The target is a bacterial acylphosphatase.

Target sequence: MSHQRLTMRISGKVQGVYYRASAAEKAEELGVTGYAKNLPDGRVEVIAEGPQTALASLQRWCNDGPPAADVDRVDATEGPATGEFTGFETR

Starting nanobody, numbered sequentially rather than by an antibody scheme: QLQLVESGGGLVQAGGSMRLSCAASGSIIGYIMGWHRQAPGKQRELVAAIIGGRPDYDDSVKGRFTISRDNTKNTVYLQMNSLKVEDTAVYYCARAGFIKGFGEMYWGQGTQVTVSS

Folding the sequences together gives this model.
Amino acid sequence: MSHQRLTMRISGKVQGVYYRASAAEKAEELGVTGYAKNLPDGRVEVIAEGPQTALASLQRWCNDGPPAADVDRVDATEGPATGEFTGFETR
Amino acid sequence: QLQLVESGGGLVQAGGSMRLSCAASGSIIGYIMGWHRQAPGKQRELVAAIIGGRPDYDDSVKGRFTISRDNTKNTVYLQMNSLKVEDTAVYYCARAGFIKGFGEMYWGQGTQVTVSS
Repeated sequence: MSHQRLTMRISGKVQGVYYRASAAEKAEELGVTGYAKNLPDGRVEVIAEGPQTALASLQRWCNDGPPAADVDRVDATEGPATGEFTGFETR
Repeated sequence: QLQLVESGGGLVQAGGSMRLSCAASGSIIGYIMGWHRQAPGKQRELVAAIIGGRPDYDDSVKGRFTISRDNTKNTVYLQMNSLKVEDTAVYYCARAGFIKGFGEMYWGQGTQVTVSS
């Protein structure tokens, strides 16, 4: 089964609300590798690699986030996986 | 219901260290645990979180603070090193719900940390 790469940038009240920590937990549940990172402009960046069905589930979760988050927008792009990640990190 | 009790705060010189503890009256297994702080006149901000054994830190404390947990004691710790005057705040322990986002958020009453120059 080929892996793909999903690059997401999440806007809203998404920093300081456990978003990265919760995204990492969801990614581990789904068996997805990559990272979640706070951007200087207030967004969260999530880069994820895995099977298409797992990535779709992660993307769906990212629209809601954890209870304290207020997600305004998720900008997502897909591409081929690079295989560079061994687990899922928060940065 | 669930109670979180912070301890270990006090007065410390800039450059010094301090360890905060948060004792929970019930299990913390399976929950996201966090430390927040609130300086006078400012909004409460998340400082550190831990999920299982994976820590996550605000950039302002990364490299200086370490969050850890002891599930057998239902206790979460915050080791604070290289303290700065701007770290002065009331520090609150929190238990956040599961990843699905439907759990309750519980707060402790806070412990004061004062960093003097």

All structures and binding outcomes here are computational predictions, and none comes from an assay.

The first mutant carries I51L, in CDR2, and brings neither gain nor loss in predicted binding. The binder's I51 rests against E25 on a target helix, and leucine reaches the neighbouring A24 as well. Elsewhere, a hydrogen bond to target T90 passes from binder D56 to the backbone of P55. These and other shifts apparently balance out, so the starting design remains the incumbent, the best design so far.

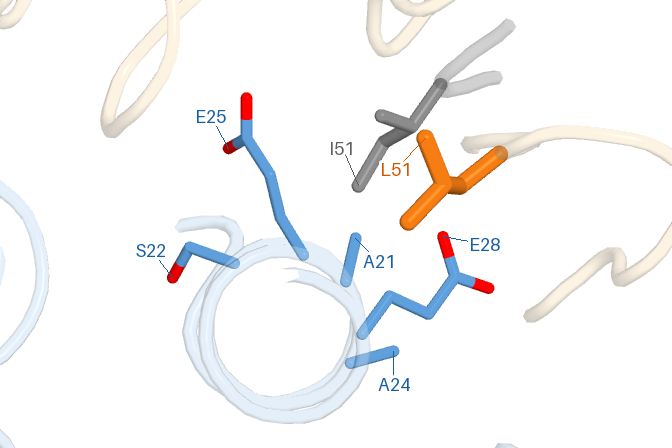
I51L beside target A21, S22, A24, E25 and E28, with the old side chain gray, the new one orange and target residues blue. In every panel, a dashed line is a polar contact in that particular model; the text counts only contacts that most of the models share.

R54A/P55T, also in CDR2, appears highly beneficial to predicted binding. Alanine gives up the arginine's salt bridge to target E28 and lies against A24 and E25, while the binder's T55 forms a backbone hydrogen bond to target T90. Binder G53 gains another to target E25. A smaller side chain and freedom from proline's ring may let the loop settle closer, though neither mutation is tested alone. Both are carried forward.

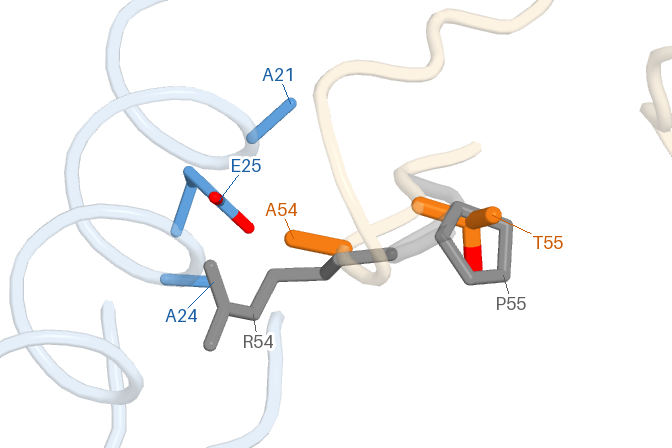
R54A/P55T near target A21, A24 and E25, with the old binder laid onto the new pose.

I51V/Y57N, again in CDR2, greatly improves modelled binding. Valine keeps the isoleucine's contacts with target A21 and E25 and adds S22, while asparagine preserves the backbone hydrogen bond to target R20. Binder I32 now reaches target P67, although T55 loses its bond to target T90. A compact hydrophobic group may fit the helix better, but the credit belongs to the pair, and this mutant becomes the incumbent.

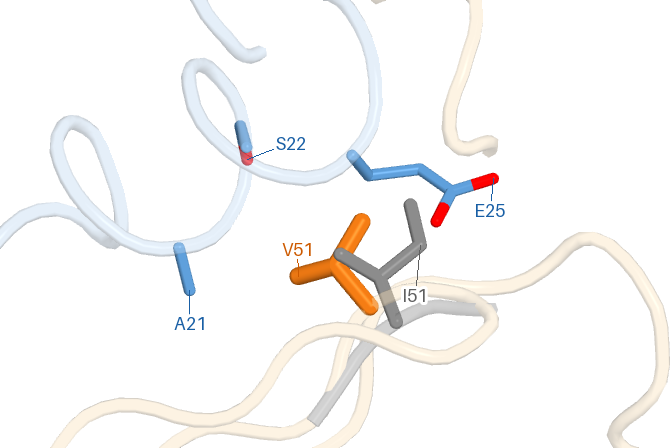
I51V beside target A21, S22 and E25.

F98L/G101S, in CDR3, seems to diminish predicted affinity. Both positions only graze target P67, before and after, so the contacts do not explain the loss. The incumbent stays.

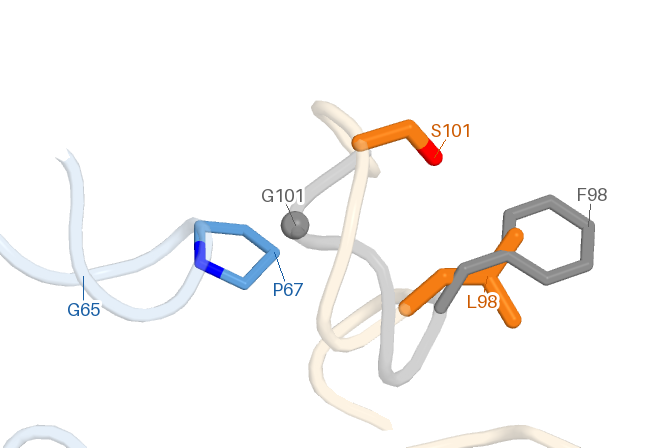
F98L/G101S near target G65 and P67.

The G52H/G103S mutant is predicted to bind much worse and is dropped. In CDR2, histidine packs against target E25 and hydrogen-bonds to it, but the binder's G53 loses its backbone bond to that same residue. In CDR3, serine loses the glycine's faint contact with target P67. Glycine permits backbone shapes that other residues resist, so either replacement could distort its loop.

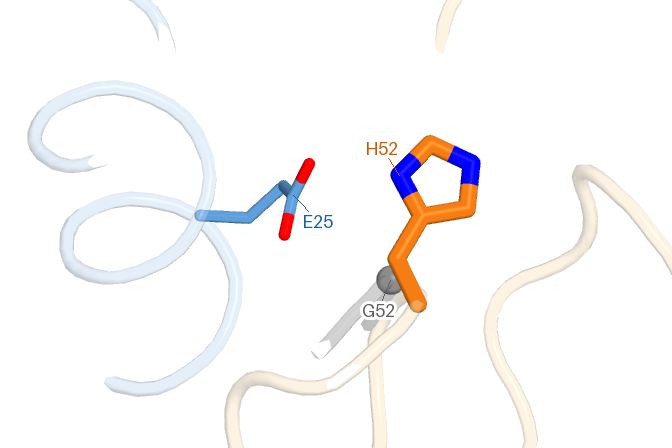
G52H beside target E25.

I32L/G101N, spanning CDR1 and CDR3, appears detrimental to computed binding. The binder's I32 touches both Y18 and P67 of the target, whereas leucine keeps only Y18, and N101 finds no stable partner. New hydrogen bonds from binder K100 to the target backbone at D64 and P66 evidently fail to compensate. Altered branching or the lost glycine could be responsible, and neither mutation is kept.

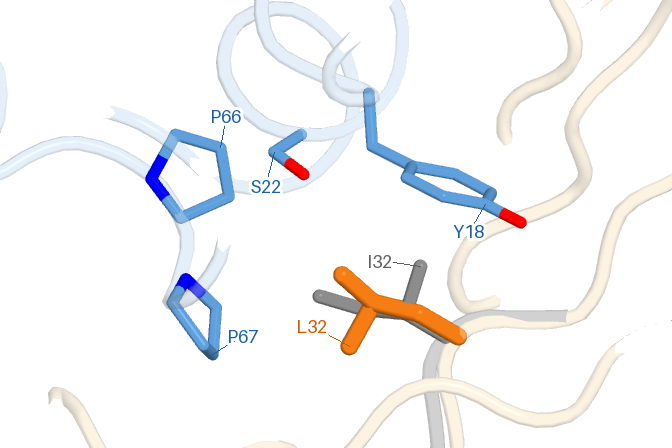
I32L among target Y18, S22, P66 and P67.

V51N/G103M, in CDR2 and CDR3, sharply weakens predicted binding and is set aside. The mutant cannot be placed reliably on the target, so there are no new contacts to read. Plausibly, a polar amide is ill suited to the valine's spot against target A21, S22 and E25, or methionine crowds the space near target P67.

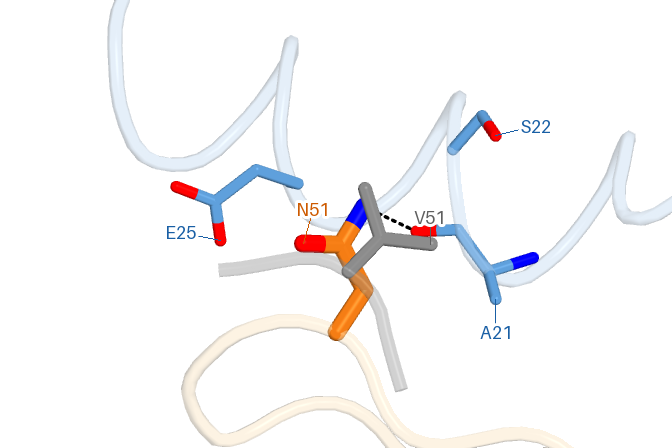
V51N with target A21, S22 and E25.

G34W/A96L, in CDR1 and CDR3, seems to reduce modelled affinity severely. In the incumbent, A96 packs against target Y18 and G34 lies just within reach of it. With both enlarged, no dependable bound arrangement emerges. The added bulk probably takes up room that the tyrosine needs, and the incumbent stands.

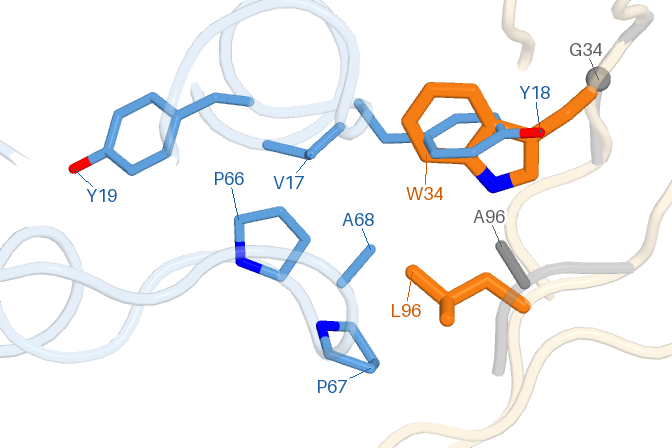
G34W/A96L laid onto the earlier design's pose, near target V17, Y18, Y19, P66, P67 and A68.

The single mutant A96L is also expected to bind far worse and is discarded. Again the complex has no trustworthy geometry. Separating the pair shows that leucine alone is enough to do the damage, suggesting that the space beside target Y18 fits a methyl group but little more. It does not tell us whether G34W would be tolerated.

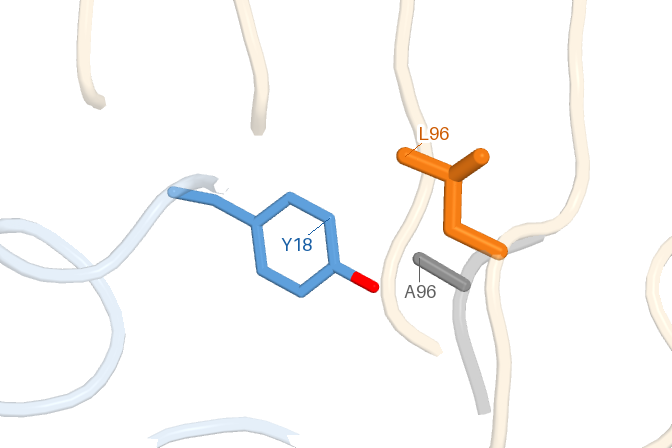
A96L beside target Y18.

V51N/N57E, within CDR2, appears harmful to predicted binding. The binder's N51 hydrogen-bonds to target S22 but loses the valine's contact with A21, while glutamate retains the backbone bond to target R20. Packing also disappears between binder I32 and target P67, and between binder H36 and target Y18. A new polar bond may be poor payment for lost packing, though the added charge could matter too. Neither mutation is retained.

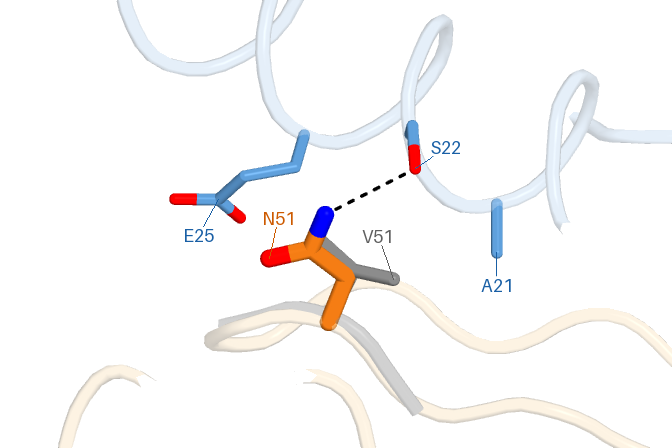
V51N alongside target A21, S22 and E25.

T55P/K100G, in CDR2 and CDR3, strongly weakens computed binding. With proline restored and lysine removed, binder G53 loses its backbone bond to target E25 and binder I32 leaves target P67. CDR3 seems to shift, as its I99 now meets target S22, K26 and W61. Either a stiffer CDR2 or a looser CDR3 might cause this rearrangement, and the incumbent is unchanged.

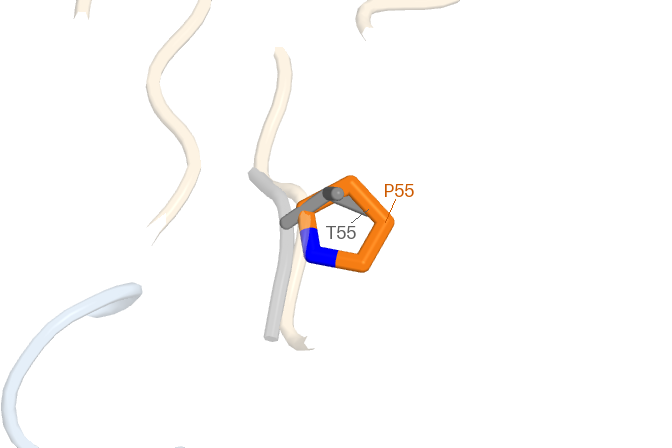
T55P, with no target residue close enough to be drawn.

F102I, in CDR3, seems to leave predicted affinity intact. Isoleucine skims target P67 just as phenylalanine does, which suggests that the aromatic ring contributes nothing special. The incumbent keeps its place.

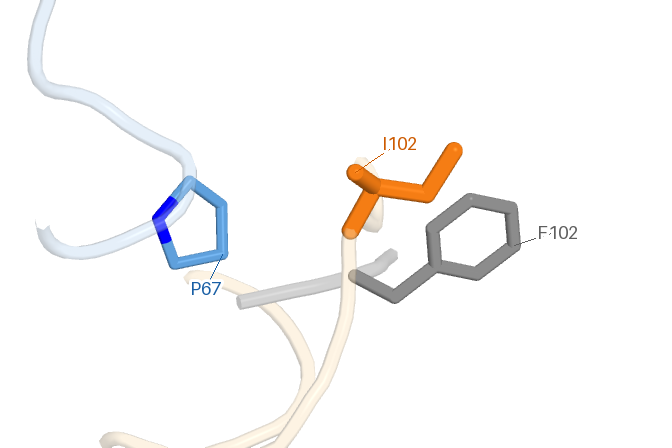
F102I near target P67.

The F102G mutant is predicted to bind better and becomes the incumbent. Glycine has the same marginal contact with target P67, so the contacts offer no explanation. Perhaps removing a large hydrophobic side chain with little to pack against lets CDR3 adopt a more comfortable shape.

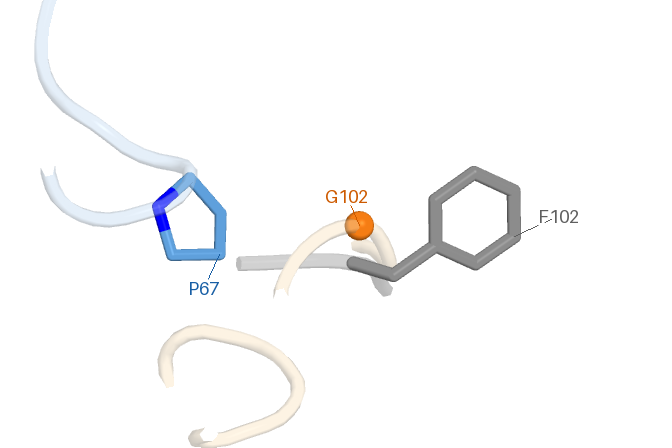
F102G near target P67.

A49Y/D56P, in CDR2, appears very damaging to modelled binding and is rejected. The incumbent's A49 sits against target Y18, while its D56 forms a salt bridge with target R20 and a hydrogen bond with T90. The mutant yields no convincing complex. Tyrosine may crowd the target's Y18, and proline cannot reproduce the aspartate's polar bonds, so either could be at fault.

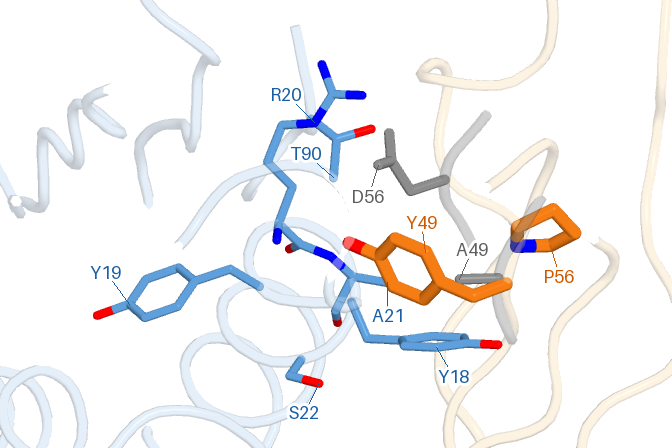
A49Y/D56P laid onto the earlier design's pose, near target Y18, Y19, R20, A21, S22 and T90.

A54K/G101F, in CDR2 and CDR3, greatly weakens predicted binding. Lysine gains a salt bridge to target E28 and a hydrogen bond to the backbone of target F88, while phenylalanine makes no lasting contact. The contacts alone do not account for the loss. A long, charged residue at binder position 54 may be costly, as the original arginine may have been, but every mutant replacing the binder's G101 has also fared worse. The incumbent holds.

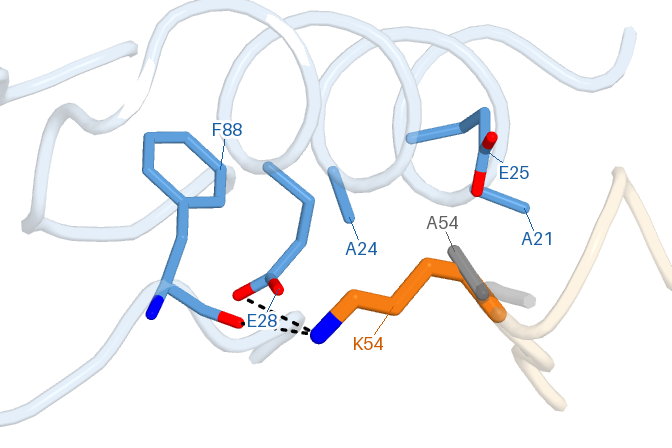
A54K among target A21, A24, E25, E28 and F88.

G102M, in CDR3, seems to lower computed affinity and is not kept. Methionine, like glycine, only brushes target P67. With phenylalanine and isoleucine roughly equivalent and glycine ahead, the likely preference here is for smallness or backbone freedom.

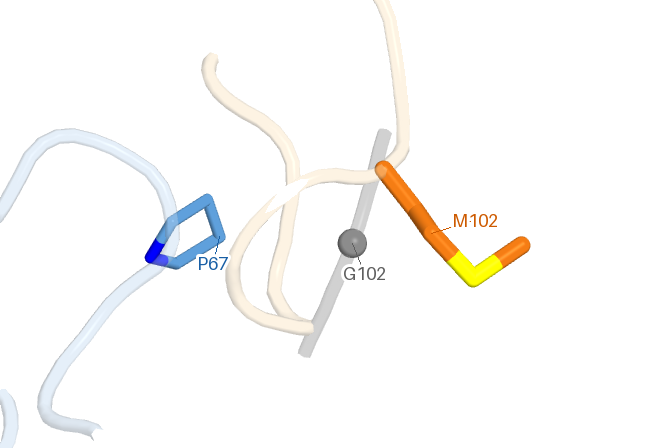
G102M near target P67.

The best design overall carries I51V/R54A/P55T/Y57N/F102G. It is predicted to bind far better than the start, and its interface is modelled with confidence.

Final sequence: QLQLVESGGGLVQAGGSMRLSCAASGSIIGYIMGWHRQAPGKQRELVAAIVGGATDNDDSVKGRFTISRDNTKNTVYLQMNSLKVEDTAVYYCARAGFIKGGGEMYWGQGTQVTVSS

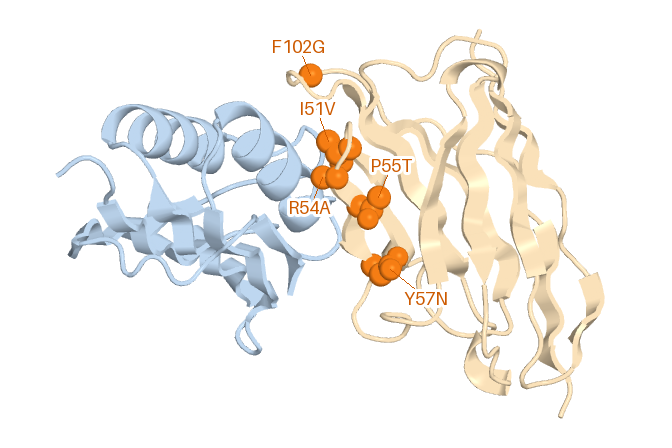
The whole final complex, with the target pale blue, the binder pale orange and the side chains that differ from the start as orange spheres.

Against this target, the predictions favor a binder that surrounds target Y18 without crowding it. The binder's I32 and L46 supply hydrophobic packing, H36 adds a hydrogen bond, and A49 and A96 provide small side chains against the tyrosine. The case for staying small is clearest at position 96, where leucine is tested alone.

Along the target helix from A21 to E25, they favor a compact CDR2, with valine at 51, alanine at 54 and a backbone hydrogen bond from G53. Target R20 is met by the binder's acidic D56 and D59 and by a backbone bond from N57, while D56 also holds target T90.

The predictions argue against bulk around target Y18 and against large side chains at binder position 102. Less certainly, because the mutations come in pairs, they discourage a polar residue at binder position 51, a long basic one at 54, proline at 55 or 56, and replacing the glycines at 52, 101 and 103. An extra hydrogen bond or salt bridge is not enough reason to keep a mutation, since several mutants gain one and are still predicted to bind worse.